The target is a bacterial tautomerase cis-CaaD-like domain-containing protein, or possibly one domain of it: MPLYRCTTPVGTLDDTGRQRIAETITAIHCDLTGAPPTFVHVQFFDGPEPTLHGGIRAGRDATLTDRLIERCVREVGAIAGVEFSMRTTATNASSIFEGGRVFPEPGEEAAWLDAR

The starting binder is an antibody Fv: VH: DVQLQESGPSLVKPSQTLSLTCSVTGDSISIEFWSWIRKFPGNRLEYMGYVDDERTTAYNPSLKSRISITRDTSKNQYYLDLNSVTTEDTATYYCANISGNYWGQGTLVTVSA VL: DIVLTQSPATLSVTPGNSVSLSCRASQSVGIFLHWYQQKSHESPRLLIKAASTRASGIPSRFSGSGSGTDFTLSINSVETEDFGMYFCQQIGTDNPTFGGGTKLEIK

Folding the sequences together gives this model.
Amino acid sequence: MPLYRCTTPVGTLDDTGRQRIAETITAIHCDLTGAPPTFVHVQFFDGPEPTLHGGIRAGRDATLTDRLIERCVREVGAIAGVEFSMRTTATNASSIFEGGRVFPEPGEEAAWLDAR
Amino acid sequence: DVQLQESGPSLVKPSQTLSLTCSVTGDSISIEFWSWIRKFPGNRLEYMGYVDDERTTAYNPSLKSRISITRDTSKNQYYLDLNSVTTEDTATYYCANISGNYWGQGTLVTVSA
Amino acid sequence: DIVLTQSPATLSVTPGNSVSLSCRASQSVGIFLHWYQQKSHESPRLLIKAASTRASGIPSRFSGSGSGTDFTLSINSVETEDFGMYFCQQIGTDNPTFGGGTKLEIK
């Protein structure tokens, strides 16, 4: 299950902006990976800096990851009116995940959640 | 460059099972979700269902009791089985990826006594 | 199931004029709506994905707009090759249903 996290300063987004961002991230993920939109989840947080995080199983194609980051930063930034930094997290699981599969594998949930 | 091609019988008798194959050729490694769609006389399109490479399926509820979609990754094929057909199942059947950017040419299947 | 209602059922237009085709969903699908063109004896051709993004190779005279329940396909300066059937499809559920289609024909 691909999980995206969008963090913005308080007041940056309203409910309409959050909805548009969630749809945009989902559309980008599905366009690049071929996955159905129902596989993608987006969460929103308040924080001091605009950041995006994509919790996906990296395929062996680093080009896909670069395109994902480029499109998300550009298109989400346009909606929010801010410049985001973005990173992705991948697991060591070999993988059947090449385009929007559930993340993480069993037994790796703590690493994926960043040990909350 | 991906090519999808439907194959199977063009005529099926009522009460029999309609079985079709979609053969996938070309560079399809990035495609994991495989669907069947049909077009009835009168230009009505109906989504039938999909299978993914992990054999997870989702079917149109109106067909769920009669439909099976299966995947053979070693042959790079996937299949439609539609049980207990009637003349109302006469249609052009298409295979397509779920994103909708690759379609087969379509195959007309007539259900007739 | 989500029902998509396309209108008008038939649209007659002189080449060079612009048209808009409507697709309305029985409940919100967000932006997750595709538009297809299908000419006689051909497979459907993806025109617009996710409400407004043109598919690869689609001329700029095609554009899509809308979200939620109301969607529009616009064709600016219709060309003779544009005549045929147009379908919308929602992709926001595990049963991606199609609309009933709009036939675009020469006036």
């Amino acid at each position: 299950m691909p999980l995206y996290r969008c963090t913005t300063p308080v007041g940056t987004l309203d409910d309409t902006g959050r909805q548009r961002i969630a749809e945009t991230i989902t559309a980008i993920h599905c366009d690049l990976t071929g996955a159905p939109p129902t596989f993608v989840h987006v969460q929103f947080f308040d924080g001091p800096e605009p950041t995006l995080h994509g919790g996906i199983r990296a395929g062996r194609d680093a080009t896909l990851t670069d395109r994902l980051i480029e499109r998300c930063v550009r298109e989400v930034g346009a909606i929010a009116g801010v410049e985001f930094s973005m990173r992705t997290t991948a697991t060591n699981a070999s993988s059947i995940f090449e385009g929007g599969r559930v993340f993480p594998e069993p037994g790796e949930e703590a690493a994926w959640l960043d040990a909350r | 460059d991906v090519q999808l091609q439907e194959s199977g019988p063009s005529l099926v008798k009522p009460s029999q099972t309609l079985s079709l194959t979609c053969s996938v050729t070309g560079d399809s490694i990035s495609i994991e979700f495989w669907s069947w769609i049909r077009k009835f006389p009168g230009n009505r399109l109906e989504y039938m269902g999909y299978v993914d490479d992990e054999r997870t399926t989702a079917y149109n509820p109106s067909l769920k009791s009669r439909i099976s979609i299966t995947r053979d990754t070693s042959k790079n094929q996937y299949y439609l089985d539609l049980n207990s057909v009637t003349t109302e199942d006469t249609a052009t059947y298409y295979c397509a990826n779920i994103s909708g950017n690759y379609w087969g040419q379509g195959t007309l299947v007539t259900v007739s006594a | 199931d989500i029902v998509l209602t396309q209108s008008p059922a038939t649209l007659s237009v002189t080449p060079g004029n612009s048209v808009s085709l409507s697709c309305r969903a029985s409940q919100s699908v967000g932006i997750f709506l595709h538009w297809y063109q299908q000419k006689s004896h051909e497979s459907p051709r993806l025109l617009i994905k996710a409400a407004s993004t043109r598919a690869s190779g689609i001329p700029s005279r095609f554009s899509g707009s809308g979200s939620g329940t109301d969607f529009t396909l616009s064709i600016n300066s219709v060309e003779t090759e544009d005549f045929g059937m147009y379908f919308c499809q929602q992709i926001g559920t595990d049963n991606p249903t199609f609309g009933g289609g709009t036939k675009l024909e020469i006036k």

The site runs from target helix residues E23, T26, A27 and D31 through a short loop into P36, P37, T38 and F39, with R57 on a nearby strand. At the start, VH F33 lies against A35, P36 and F39, and VH I98 against P36. VL F32 spans E23, T26, A27 and P37, VL I31 meets E23, VL I91 meets P37, and framework residue VL K49 forms a salt bridge with D31.

Binder residues carry VH or VL, and unlabelled residues are the target's. Numbering is sequential along each chain. Every structure and effect on binding here is a model's prediction, plausible but unmeasured. Each step mutates the reference, the best design so far.

Step 1 changes I to Y at VH position 29, a CDR-H1 residue with no stable target contact. The mutation is predicted to be neutral and is not kept. The tyrosine rests against R60, but this contact apparently adds little.

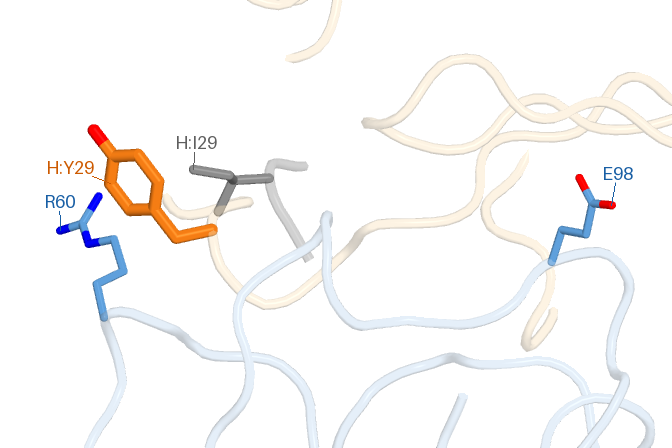
I to Y at VH position 29 near R60 and E98, with the old side chain gray, the new one orange and target residues blue. The close-ups each come from a single predicted structure, whose polar contacts are dashed; some don't hold up in repeat predictions, and the text doesn't count them.

Step 2 changes E to Y at VH position 54 in CDR-H2, where the glutamate has no consistent partner on the target. The predicted effect is neutral, so the reference stands. The tyrosine lies against R57 and hydrogen-bonds to it, but the pose also shifts, perhaps offsetting the gain.

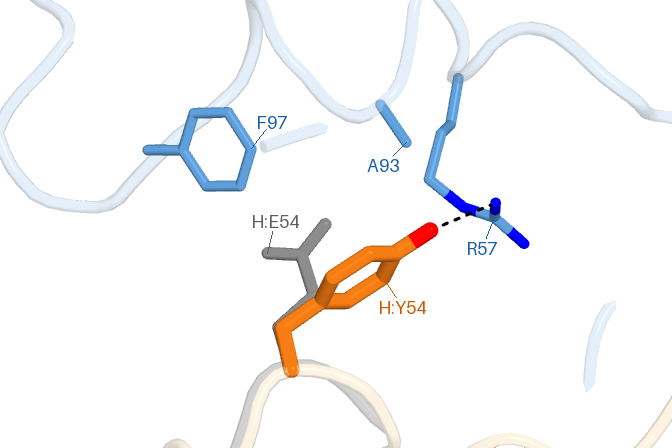
E to Y at VH position 54 near R57, A93 and F97, with the old binder overlaid on the new pose.

Step 3 changes I to V at VL position 91, the CDR-L3 residue against P37. This is predicted to be beneficial and becomes the reference. Valine keeps the P37 contact with one carbon fewer, and VH D52 gains a salt bridge to R57. The smaller side chain may let the Fv settle more comfortably around the proline.

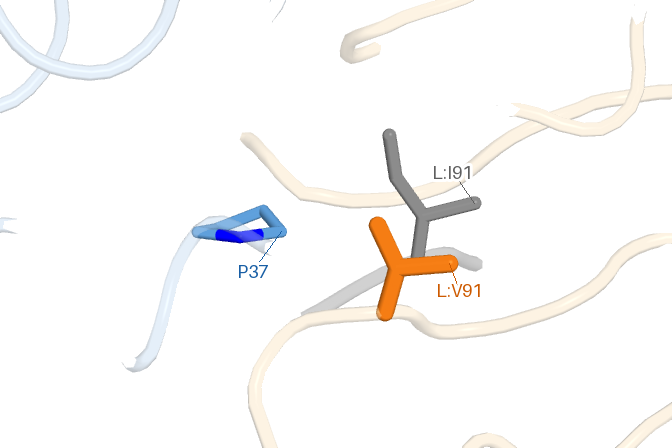
I to V at VL position 91, beside P37.

Step 4 changes I to K at VL position 31 in CDR-H1's light-chain counterpart, CDR-L1, where isoleucine leans on E23. The mutation is predicted to be deleterious and is dropped. Lysine still contacts E23 but forms no salt bridge despite the opposite charge, and the bridge from VH D52 to R57 disappears. Shape may matter more than charge here.

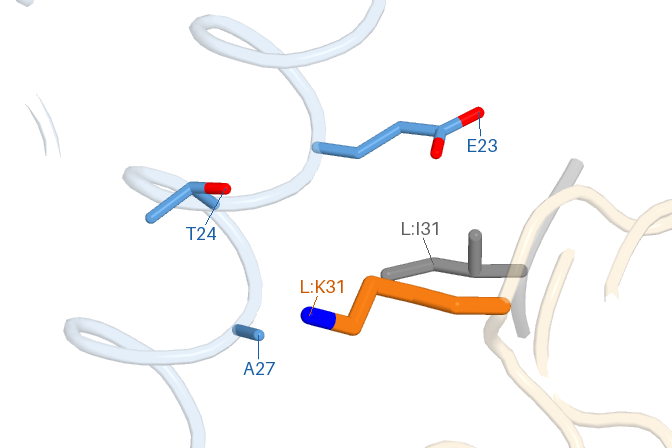
I to K at VL position 31, beside E23, T24 and A27.

Step 5 changes S to L at VH position 99 in CDR-H3, where serine grazes C30 and G34. It is predicted to be neutral, and serine stays. Leucine only brushes C30 and D31, so its extra hydrophobic surface probably goes unburied.

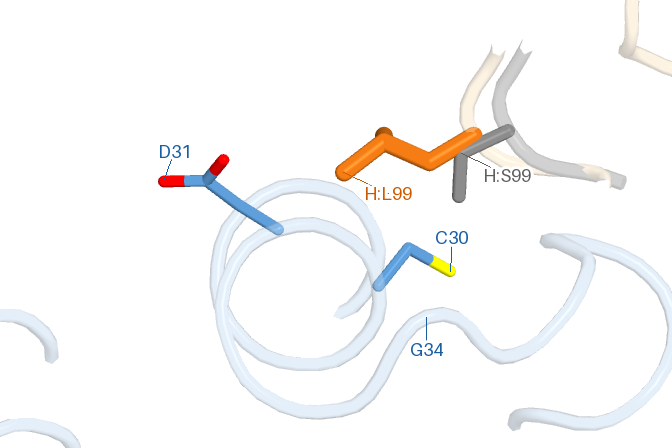
S to L at VH position 99, near C30, D31 and G34.

Step 6 changes I to L at VL position 31, again the neighbor of E23. The prediction is deleterious, so isoleucine remains. As with lysine, the E23 contact survives while the VH D52 bridge to R57 is lost. Leucine matches isoleucine in size and is similarly hydrophobic, which suggests that branching close to the backbone helps seat the binder.

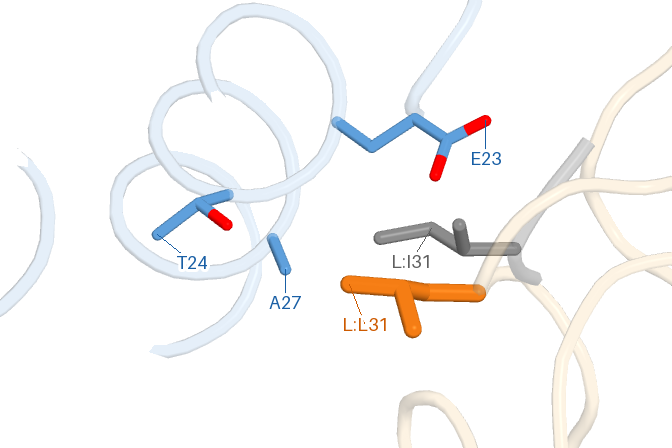
I to L at VL position 31, beside E23, T24 and A27.

Step 7 changes I to S at VH position 31, a CDR-H1 residue without lasting target contact. This is predicted to be neutral and is not carried forward. Serine skims T33, and VH E32 loses a salt bridge to R60, seemingly at little cost.

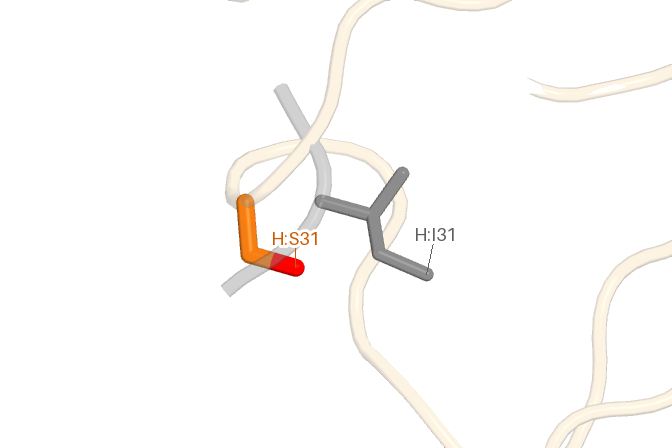
I to S at VH position 31, with the old binder overlaid on the new pose and no target residue close enough to draw.

Step 8 changes I to F at VH position 98, the CDR-H3 residue against P36. The mutation is predicted to be strongly beneficial and joins VL V91 in the reference. Phenylalanine covers both P36 and P37, and VH Y50 now reaches P36 too. Aromatic faces stack well on proline rings, which likely outweighs the accompanying loss of the VH D52 bridge to R57.

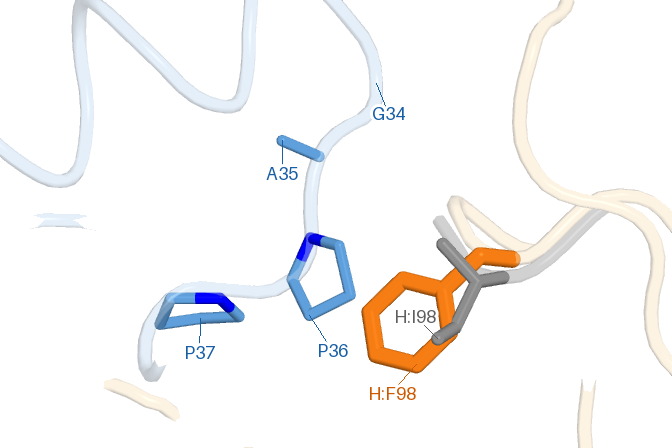
I to F at VH position 98, beside G34, A35, P36 and P37.

Step 9 combines S to N at VH position 30, F to M at VH position 33 and D to R at VL position 94. In CDR-H1, the serine grazes T33 and the phenylalanine covers G34, A35, P36 and F39; in CDR-L3, the aspartate hydrogen-bonds to T38. The set is predicted to be strongly deleterious and is discarded. VH N30 gains a hydrogen bond to D61, but VH M33 holds only P36 and F39, and VL R94 loses the bond to T38. Either loss could contribute, and this step cannot separate them.

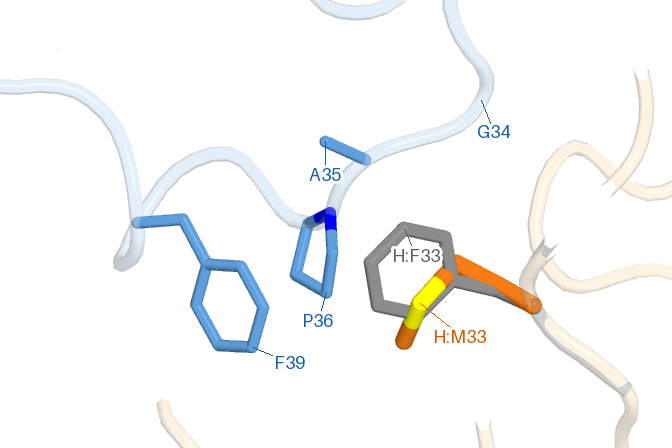
F to M at VH position 33 beside G34, A35, P36 and F39, with the old binder overlaid on the new pose.

Step 10 combines Y to W at VH position 50, F to L at VL position 32 and T to S at VL position 93. The CDR-H2 tyrosine rests on P36 and F39, the CDR-L1 phenylalanine spans E23, T26, A27 and P37, and the CDR-L3 threonine brushes T38. Together the mutations are predicted to be strongly deleterious, and none is kept. The binder can no longer be placed reliably, so there are no new contacts to explain why.

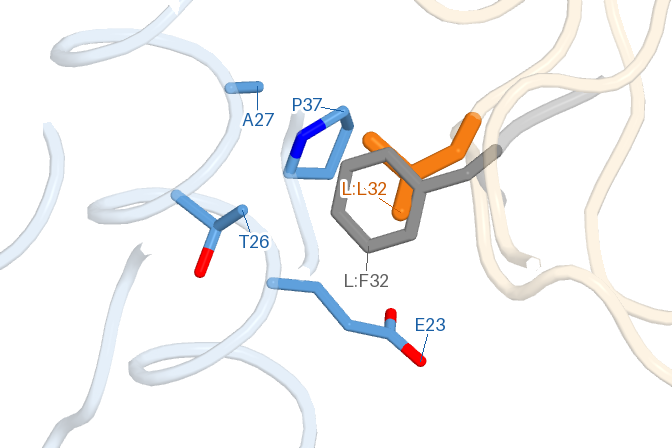
F to L at VL position 32, with E23, T26, A27 and P37.

Step 11 changes F to R at VH position 33, F to R at VL position 32 and G to K at VL position 92. The two rings cover the P36 region and the helix respectively, while the CDR-L3 glycine just reaches T38. The predicted effect is strongly deleterious, leaving the reference unchanged. No dependable pose emerges, plausibly because charged side chains are costly to bury against a largely nonpolar patch.

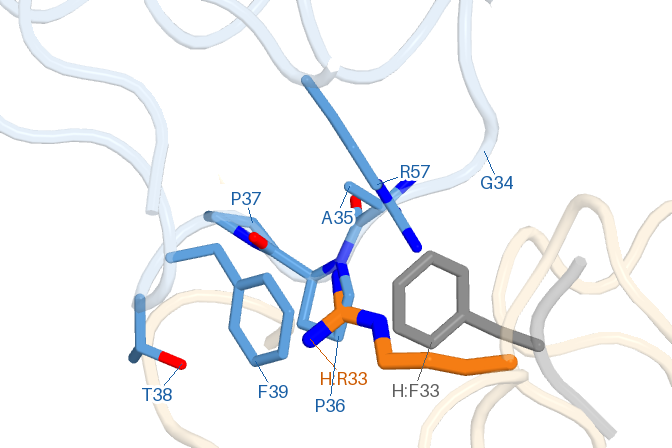
F to R at VH position 33 with G34 through F39 and R57, the variant overlaid on the earlier pose.

Step 12 changes only F to L at VL position 32, the ring across E23, T26, A27 and P37. This is predicted to be strongly deleterious and is rejected. The pose is again uncertain, so this mutation suffices for a loss like that in step 10, though its companions there need not be harmless. Hydrophobicity apparently cannot replace a broad, flat ring.

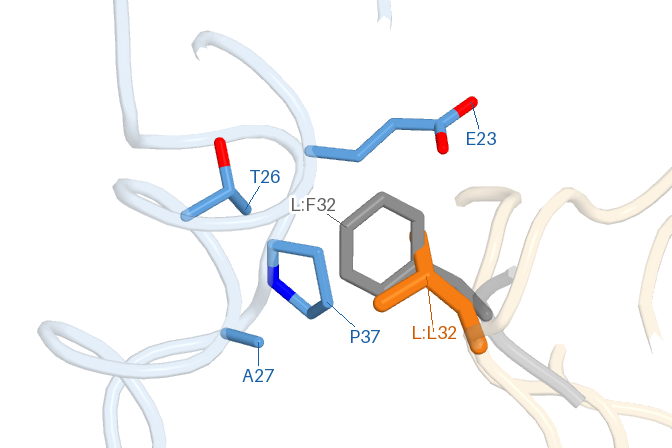
The single mutation F to L at VL position 32, with E23, T26, A27 and P37.

Step 13 changes S to T at VH position 30, which lightly touches T33. The prediction is neutral, and the reference holds. Threonine makes the same glancing contact, so its added methyl seems to find nothing to fill.

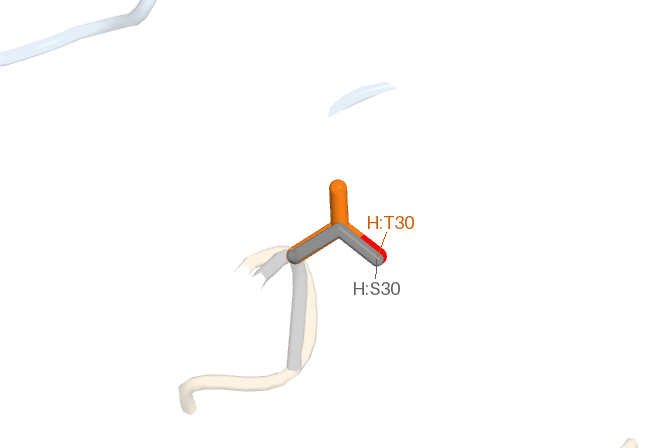
S to T at VH position 30, with the old binder overlaid on the new pose and no target residue close enough to draw.

Step 14 changes only F to M at VH position 33, the ring over G34, A35, P36 and F39. It is predicted to be deleterious, and phenylalanine stays. Methionine gives up G34 and A35, while VH E32 loses salt bridges to R57 and R60 and VH D53 gains one to R57. A narrow, flexible chain probably covers the loop less well. The penalty is milder than in step 9, suggesting that the other mutations there added to it.

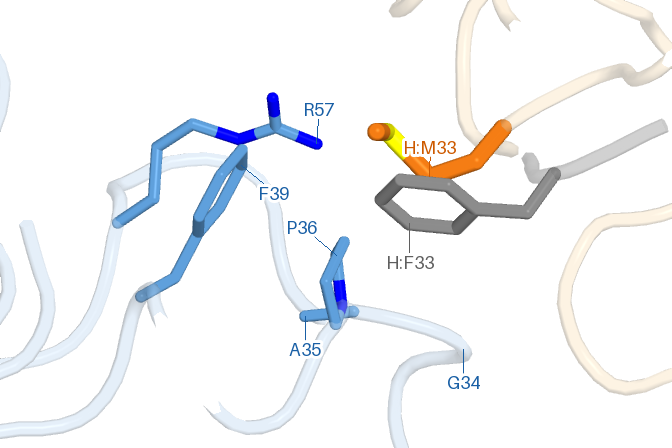
F to M at VH position 33, with G34, A35, P36, F39 and R57.

Step 15 changes F to K at VH position 33, F to T at VH position 98 and F to S at VL position 32. Between them, these rings surround P36 and P37 and reach the adjoining loop and helix. The combination is predicted to be strongly deleterious and is set aside. The model finds no convincing placement, presumably because polar side chains cannot supply the same packing.

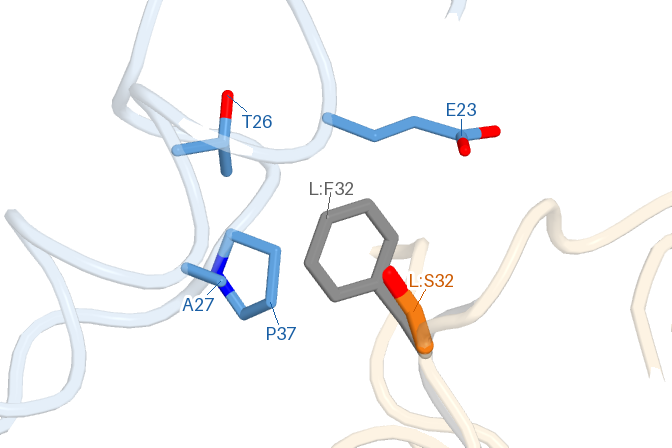
F to S at VL position 32 with E23, T26, A27 and P37, the variant overlaid on the earlier pose.

Step 16 changes F to M at VL position 32, whose ring contacts E23, T26, A27 and P37. The mutation is predicted to be strongly deleterious and is not kept. Methionine retains only T26 and P37, and a new salt bridge from VH D53 to R57 does not compensate. As with leucine, a nonaromatic chain seems unable to cover this helix face.

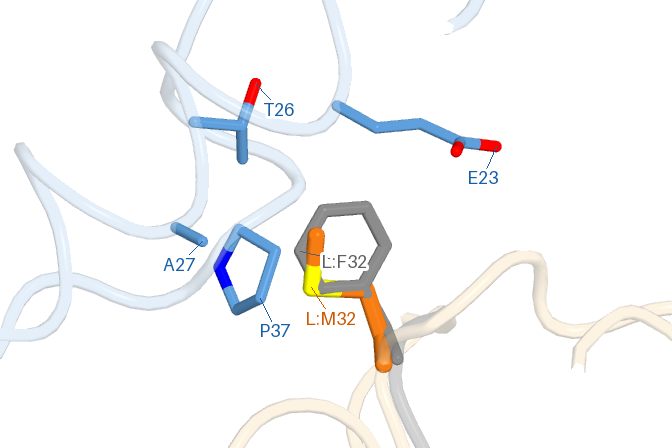
F to M at VL position 32, with E23, T26, A27 and P37.

Step 17 combines S to T at VH position 30 with two CDR-H2 mutations, D to Y at VH position 52 and R to K at VH position 55. The serine grazes T33, the aspartate grazes F39 and R57, and the arginine has no stable contact. The set is predicted to be beneficial and becomes the reference. VH Y52 hydrogen-bonds to R57 and VH T56 settles against F39, although VH E32 loses its bridges to R57 and R60. Neither VH T30 nor VH K55 holds the target, and the former was neutral alone. The tyrosine is thus a plausible contributor, but no variant isolates it.

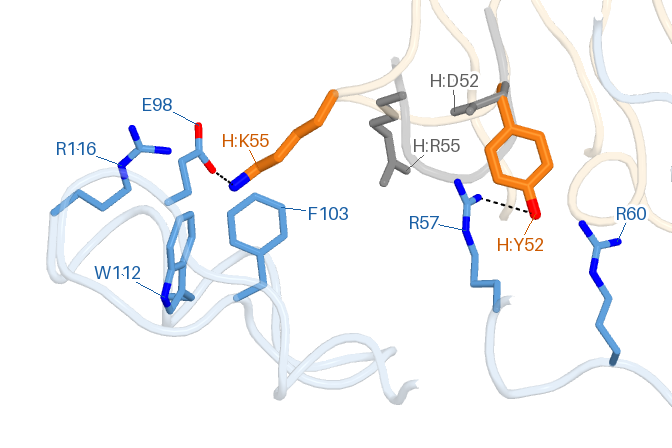
D to Y at VH position 52 and R to K at VH position 55, with target residues including R57, R60 and E98 and the old binder overlaid on the new pose.

The best design overall is that of step 17, carrying VH T30, VH Y52, VH K55, VH F98 and VL V91. Its interface is modelled with confidence, and its mutations together are predicted to be strongly beneficial relative to the start.

Its sequence is: VH: DVQLQESGPSLVKPSQTLSLTCSVTGDSITIEFWSWIRKFPGNRLEYMGYVYDEKTTAYNPSLKSRISITRDTSKNQYYLDLNSVTTEDTATYYCANFSGNYWGQGTLVTVSA VL: DIVLTQSPATLSVTPGNSVSLSCRASQSVGIFLHWYQQKSHESPRLLIKAASTRASGIPSRFSGSGSGTDFTLSINSVETEDFGMYFCQQVGTDNPTFGGGTKLEIK

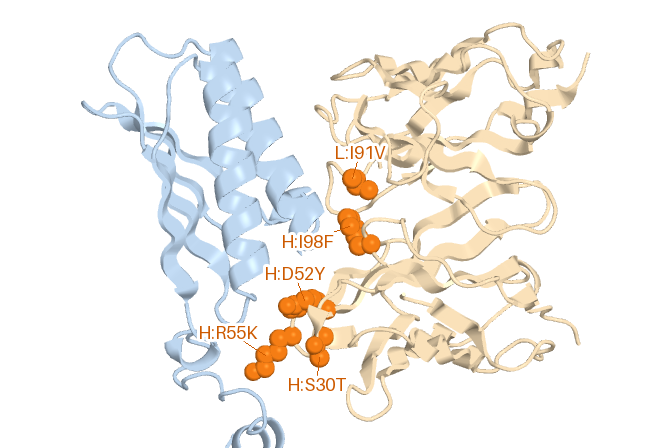
The final complex, with the target pale blue, the binder pale orange and side chains that differ from the start as orange spheres.

Against this target, the predictions favor aromatic rings around P36 and P37: VH F98 on both prolines, VH F33 across the loop and F39, and VL F32 reaching from P37 to the helix, with VH Y50 alongside. Next to these, they favor compact beta-branched side chains, valine at VL position 91 and isoleucine at VL position 31. The favored design also pairs VL K49 with D31, VL D94 with T38 and VH Y52 with R57, though the separate worth of these polar contacts is untested.

The predictions argue against replacing the central rings with aliphatic, polar or charged residues, especially at VL position 32. They also give little reason to chase an isolated contact with R57 or R60 at the expense of packing around the prolines.